# Designing a minibinder against an MPN domain-containing protein

Our target was an MPN domain-containing protein from Sphingomonas.

Target sequence: MFQQRAESFLLNGLGPARHFFSGLLAECDPRREHLWVAHLDEQDRCIHLTRFDGGDGEAPLPFREVVADAAVHGSVGIVLAHNHPSGDATPSASDCALTRRLALVGEAMDVALLDHLVLAGSECTSMRSMGLI

Starting binder: MSKEAEEKVKELEAKKASAKEILRKFKKLKDHGMPEPGEEPKTPVQKANVEIDKGAIEIINAAIAYLDSMIEYYKNQ

In silico complex, binder last:
Amino acid sequence: MFQQRAESFLLNGLGPARHFFSGLLAECDPRREHLWVAHLDEQDRCIHLTRFDGGDGEAPLPFREVVADAAVHGSVGIVLAHNHPSGDATPSASDCALTRRLALVGEAMDVALLDHLVLAGSECTSMRSMGLI
Amino acid sequence: MSKEAEEKVKELEAKKASAKEILRKFKKLKDHGMPEPGEEPKTPVQKANVEIDKGAIEIINAAIAYLDSMIEYYKNQ
């Protein structure tokens, strides 16, 4: 099971994070939107991973579930990723609005939102690198 | 109150102050897809974003309430 290996993976930079989530996407139907939430410990190791699927449309960000999972697992960091089947790695306005809100709620709970990656084909957009978080 | 409890109270009060500041920043967010201040949401996108904001504010307030409970607990140690 990929999730068990994933929960030992070190996510200490954009390269490792891109590699990690590209591997997850390769095991999923690329024509559907998937959202992954990797929960990290103080050493940037993935201690819990969840996936949310959006059927034929955008994967919804289950805001309350992400927050609850962080509390349950004692996460100190979170990395988000989702894919755009369209091939366009540009974050939507909705992606940005939800990500900013999660970042602020996480800060209030002492959980850092380290990045949100958008995967589209061979492209990967880092919202942190774009200054969007 | 023990020295350990005093240190925990100080830590928790700092977290509470930080959470209150974050709540203030959150209530001031302006994005596309939000109604203007004082206006009702009109589009489906605006309505959805308002509901997300309500949920996020509830979560931050719950975190503050939890910190208050922990502060009270340690003050009685």
């Amino acid at each position: 099971m990929f999730q068990q290996r994933a929960e030992s993976f070190l996510l200490n930079g954009l390269g490792p994070a891109r590699h990690f989530f590209s591997g997850l996407l390769a095991e999923c139907d690329p024509r559907r939107e998937h959202l992954w939430v990797a929960h990290l410990d103080e050493q940037d190791r993935c201690i819990h991973l969840t996936r949310f699927d959006g059927g034929d449309g955008e994967a919804p960000l289950p805001f309350r579930e992400v927050v609850a999972d962080a509390a349950v697992h004692g996460s100190v960091g979170i990395v988000l990723a989702h894919n755009h089947p369209s091939g366009d790695a540009t974050p939507s306005a909705s992606d940005c609005a939800l990500t900013r809100r999660l970042a602020l709620v996480g800060e209030a709970m002492d959980v850092a939102l380290l990045d949100h990656l958008v995967l589209a084909g061979s492209e990967c957009t880092s919202m942190r690198s774009m200054g969007l978080i | 109150m023990s020295k350990e409890a005093e240190e925990k109270v100080k830590e928790l009060e700092a977290k509470k102050a930080s959470a209150k500041e974050i709540l203030r920043k959150f209530k001031k967010l302006k994005d596309h897809g939000m109604p203007e201040p004082g206006e009702e949401p009109k589009t489906p996108v605006q309505k959805a974003n308002v509901e997300i904001d309500k949920g996020a504010i509830e979560i931050i307030n719950a975190a503050i309430a939890y910190l208050d409970s922990m502060i009270e607990y340690y003050k009685n140690q």

Every structure and binding outcome here was predicted by computer, and none came from an experiment.

## Around the target's F63 and R101

The first candidate carried D53Q and A56L. Binder D53 had formed a salt bridge with target R101, while A56 rested against target F63. Predicted affinity decreased. No reliable binding pose emerged, so we could only suspect the lost charge or the added bulk.

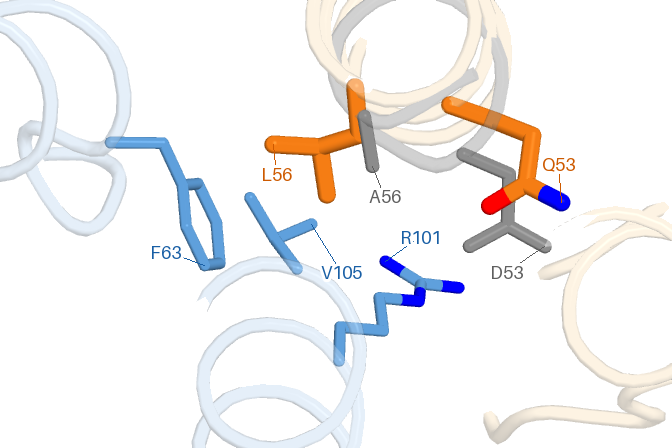
Binder A56L and D53Q near target F63 and R101, with old side chains gray, new ones orange and target residues blue. These views use one predicted model apiece and draw its polar contacts as dashes; the discussion ignores those that don't recur across predictions.

Next came M34Y, at a loop residue that grazed target R101, and A56K, facing target F63. This candidate scored far below the start. Its placement was uncertain, but lysine may have been costly to bury against an aromatic ring.

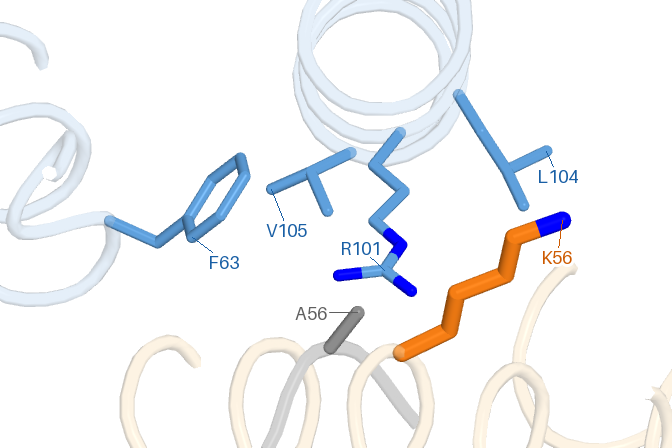
Binder A56K near target F63 and V105.

F26R and L29K replaced two residues lying against target R101 and L104, while A56S altered the contact with target F63. Predicted affinity fell sharply, again without a dependable pose. Positive charges plausibly suited neither the greasy leucine nor the arginine.

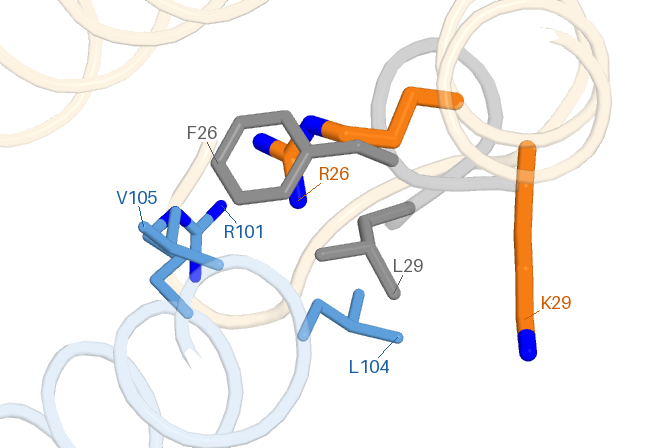
Binder F26R and L29K, overlaid on the earlier pose, near target R101 and L104.

## The binder's second helix and the loop

G55Q and A63R both lay in the second helix, where G55 had only brushed target R64 and A63 had no steady partner. The candidate scored far above the start and became the incumbent. Q55 leaned on target R64, while R63 reached three target residues: a hydrogen bond to the A108 backbone, packing against M109 and a salt bridge with D110. Longer side chains apparently spanned gaps the small ones had left.

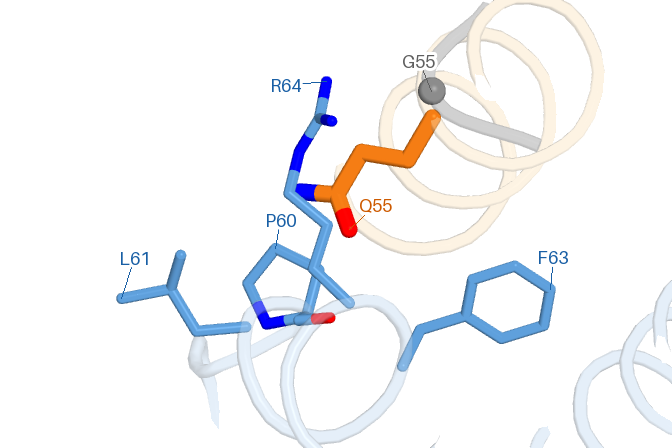
Binder G55Q near target F63 and R64.

D31Y and D53E changed two aspartates that paired with target R101, with D31 also bridging to target R100. The result was expected to be a much weaker binder than the incumbent. Y31 merely lay against R101, and E53 held no steady contact, probably leaving both arginines without a countercharge.

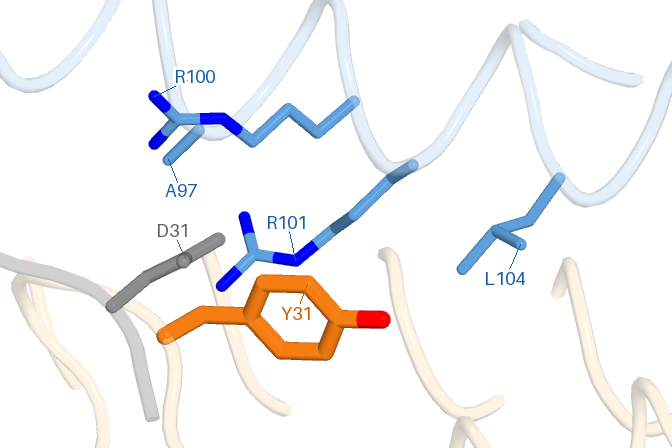
Binder D31Y near target R100 and R101.

D53E returned alongside Q55G, changing the partners of target R101 and R64. This pair scored below the incumbent. Here E53 kept the salt bridge, whereas G55 only skimmed target F63, suggesting that lost glutamine packing contributed.

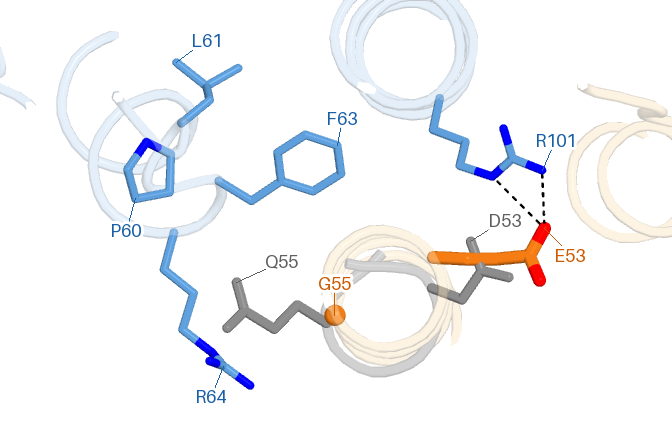
Binder Q55G and D53E near target F63, R64 and R101.

A19R changed a first-helix residue with no steady contact, and D31E lengthened the loop's link to target R100 and R101. Predicted affinity went down. E31 kept both bridges, and R19 engaged target A108 and D110, but binder K15 lost D110 and binder R63 lost its bond to A108. The new arginine may simply have competed with them.

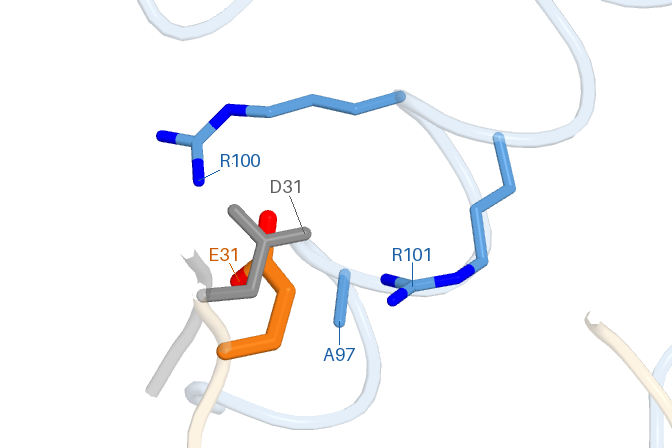
Binder D31E near target A97, R100 and R101.

E51W altered a second-helix contact with target P60, and R63V replaced the arginine spanning target A108, M109 and D110. The candidate was expected to be a weaker binder. W51 still touched P60, but V63 hardly reached the target, making the lost salt bridge and hydrogen bond the likelier cause.

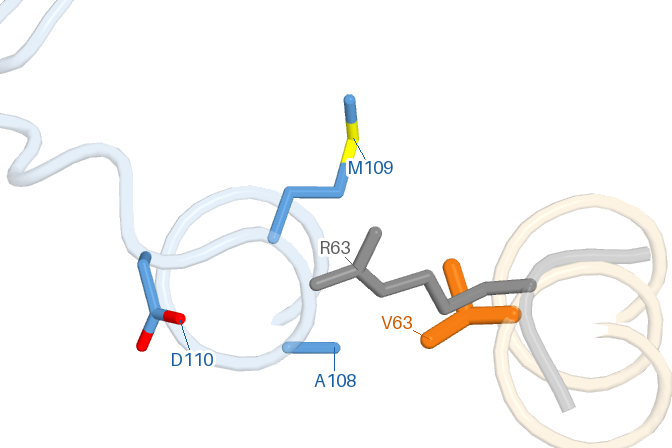
Binder R63V near target A108, M109 and D110.

With L29N and A56E, we returned to the loop leucine on target R101 and L104 and the alanine on target F63. Predicted affinity dropped steeply. No trustworthy pose was available, though polar groups were presumably poor substitutes at these nonpolar contacts.

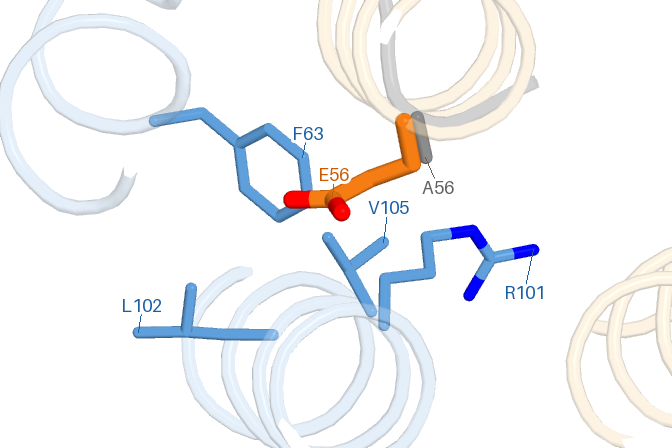
Binder A56E, overlaid on the earlier pose, near target F63 and V105.

Another candidate combined V9I, away from the interface, with Q55G and R63Q, at the contacts with target R64 and target A108 through D110. It scored below the incumbent. I9 made no steady contact, G55 scarcely met R64, and Q63 kept only the packing on target M109. Glutamine's missing charge probably mattered, although the glycine could have shared the blame.

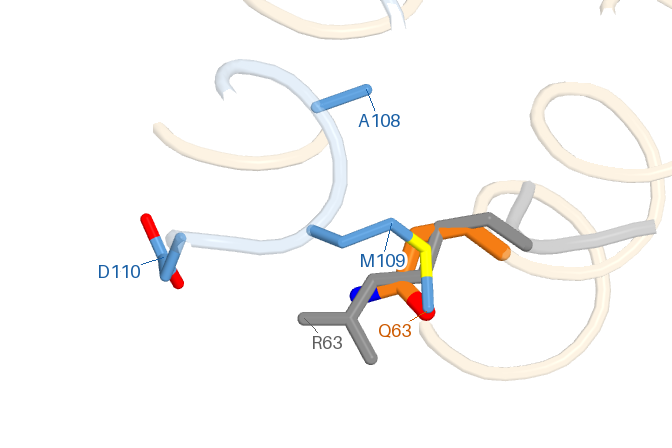
Binder R63Q near target A108, M109 and D110.

## Along the target from L104 to D110

In the first helix, S18K changed a serine without a steady partner, and I22M changed the residue nestled against target L104, E107 and A108. Predicted affinity increased, and both mutations were carried forward. M22 kept those neighbours, K18 formed a salt bridge with target D110, and binder A19 settled against A108. The added charge pair was a plausible source of the gain.

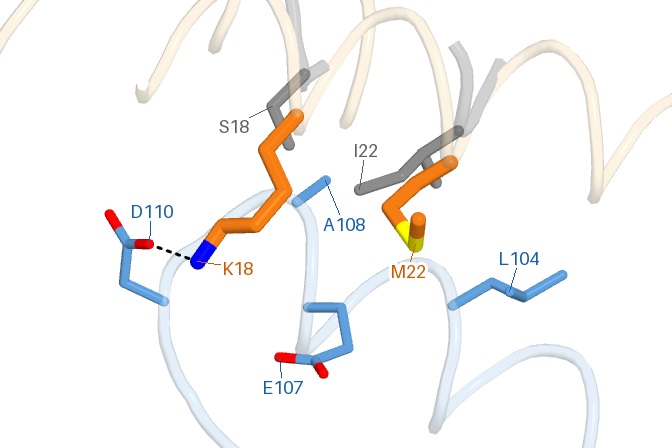
Binder I22M and S18K near target L104, E107, A108 and D110.

K18H and R63V then replaced two partners of target D110. This candidate scored far below the new incumbent. H18 hydrogen-bonded to target E107, while V63 made only glancing contacts. Those hydrogen bonds apparently could not compensate for the missing salt bridges.

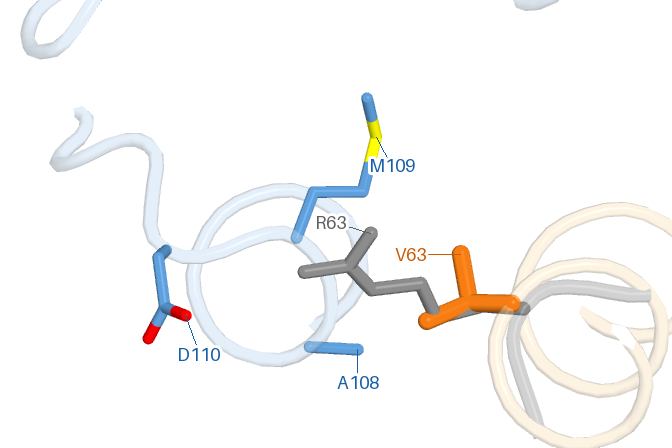
Binder R63V beside target A108 through D110.

F26Y and L29F enlarged the two residues covering target R101 and L104. Predicted affinity was essentially unchanged, and the incumbent stayed. Y26 added target V105, and F29 lay against target A97, R100 and R101, but binder D31 lost its bridge to R100. Gains and losses may have cancelled.

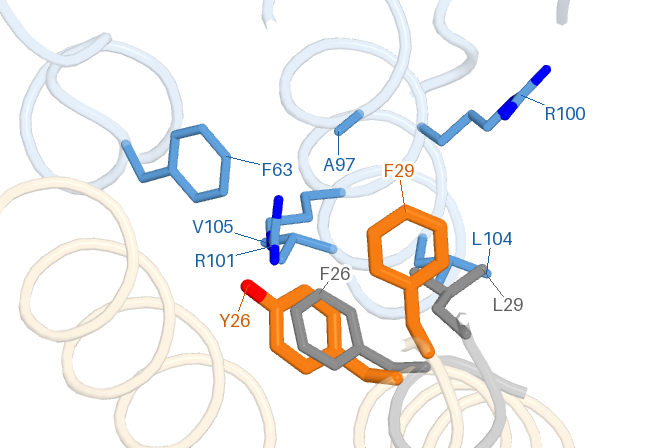
Binder F26Y and L29F near target R100, R101, L104 and V105.

## Across the target helix from A93 to A108

M22I restored isoleucine against target L104, E107 and A108, F26V shrank a contact with target R101 and L104, and V45E changed an unengaged second-helix residue. Expected to be a stronger binder, this candidate became the incumbent. I22 kept its neighbours, and V26 touched only L104. E45 lay against target A93 and hydrogen-bonded to its backbone, while binder N49 bonded to target S94. Extending the interface may have helped, though no mutation was tested alone.

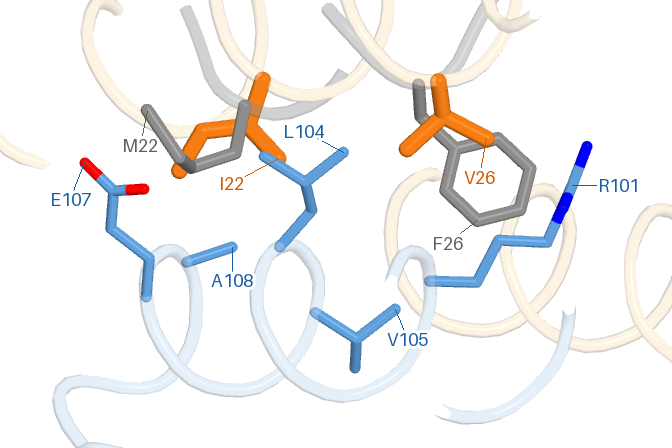
Binder M22I and F26V near target L104, E107 and A108.

K15E and E58Q changed the residues bridging to target D110 and R64, and L29K replaced the leucine on target R100, R101 and L104. A large decrease in predicted affinity followed. E15 lost contact, Q58 held R64 by a hydrogen bond, and K29 made only a backbone hydrogen bond with R101. Lost packing, broken salt bridges and repulsion between like charges could all have contributed.

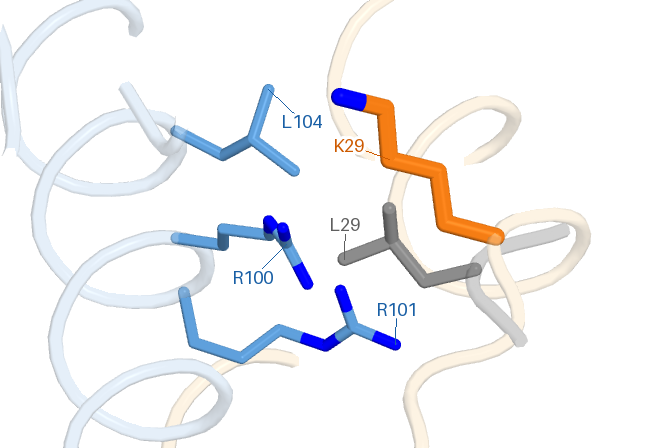
Binder L29K near target R100, R101 and L104.

I22L reshaped the contact with target L104, E107 and A108, while E45M changed the partner of target A93. The candidate scored about level with the incumbent, which was retained. L22 let go of L104, and M45 touched A93 without the hydrogen bond, suggesting that neither interaction was essential.

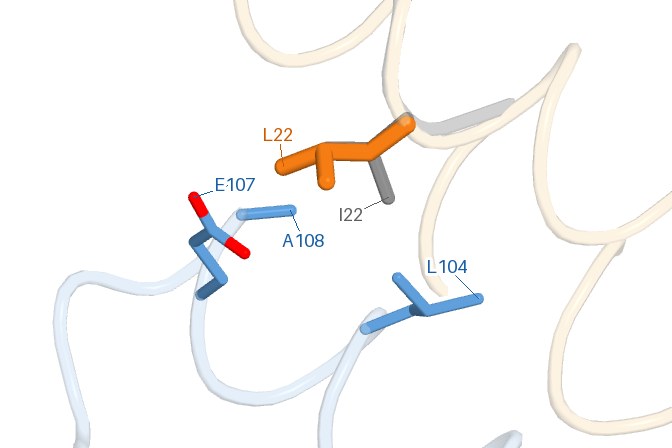
Binder I22L near target L104, E107 and A108.

K18H replaced the lysine holding target E107 and D110, and A56M replaced the alanine against target F63 and R101. Predicted affinity declined. H18 engaged E107 but not D110, M56 lay against target R101 and V105, and binder E45 and N49 lost their hydrogen bonds. Beyond the missing charge, the bulkier methionine may have displaced the second helix.

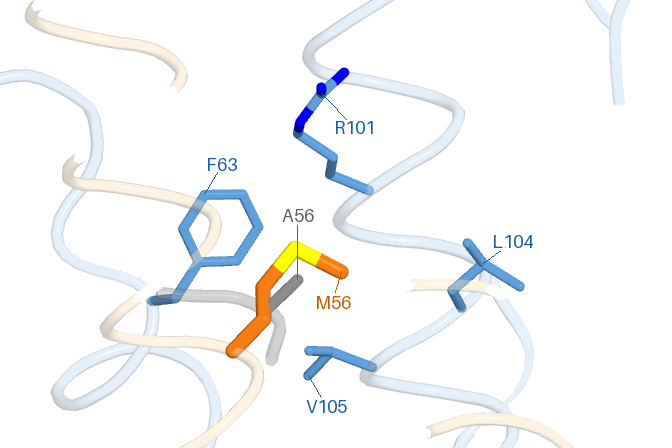
Binder A56M near target F63, R101 and V105.

I22P changed the first-helix contact with target L104, E107 and A108, and D31L changed the aspartate paired with target R100 and R101. This was expected to be a far weaker binder. P22 kept its neighbours, while L31 touched target A97 and R101 without salt bridges. Losing the acid probably hurt, and proline may have distorted the helix, since binder K15 also lost target D110.

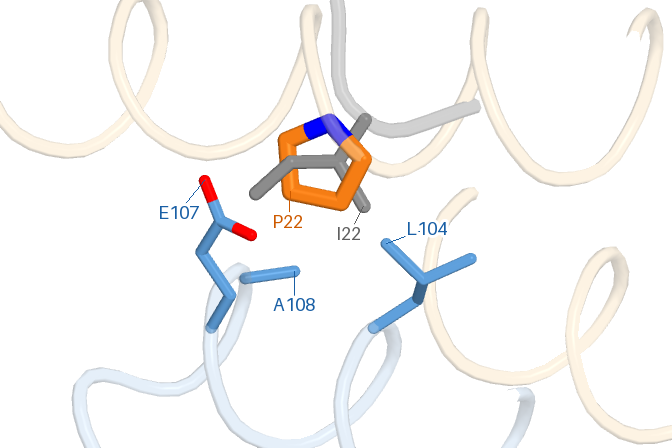
Binder I22P near target L104, E107 and A108.

## The interface as a whole

The best design carried S18K, F26V, V45E, G55Q and A63R. It scored far above the start, with a confidently predicted interface.

Its sequence: MSKEAEEKVKELEAKKAKAKEILRKVKKLKDHGMPEPGEEPKTPEQKANVEIDKQAIEIINARIAYLDSMIEYYKNQ

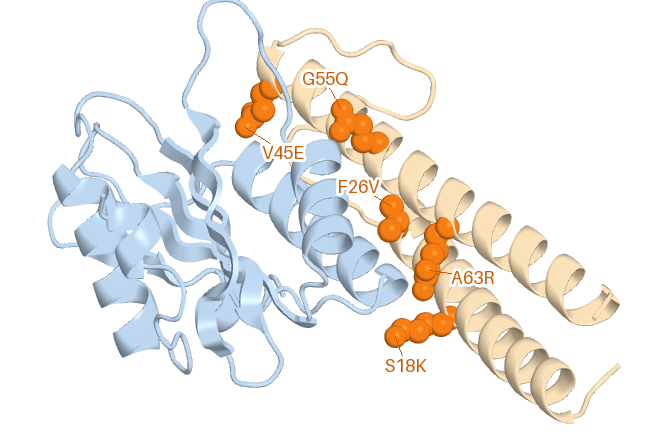
The final complex, with the target pale blue, the binder pale orange and side chains that differ from the start as orange spheres.

So what did this target want? The predictions favored matching charges around a nonpolar centre. On the binder, that meant lysines at 15 and 18 and arginine at 63 for target D110, aspartates at 31 and 53 for the target's R100 and R101 patch, and Q55 and E58 beside target R64.

Between them, the predictions favored hydrophobic binder residues at 22, 26 and 29 around target L104, with some freedom in size, and a small A56 with I59 against target F63. Binder position 45 reached target A93 with either glutamate or methionine.

Because mutations always came in groups, the warnings remained inferences. The predictions disfavored replacing binder A56, putting polar residues at 29 or proline at 22, removing the charge at 18, 31 or 63, and crowding target D110 with an arginine from binder position 19.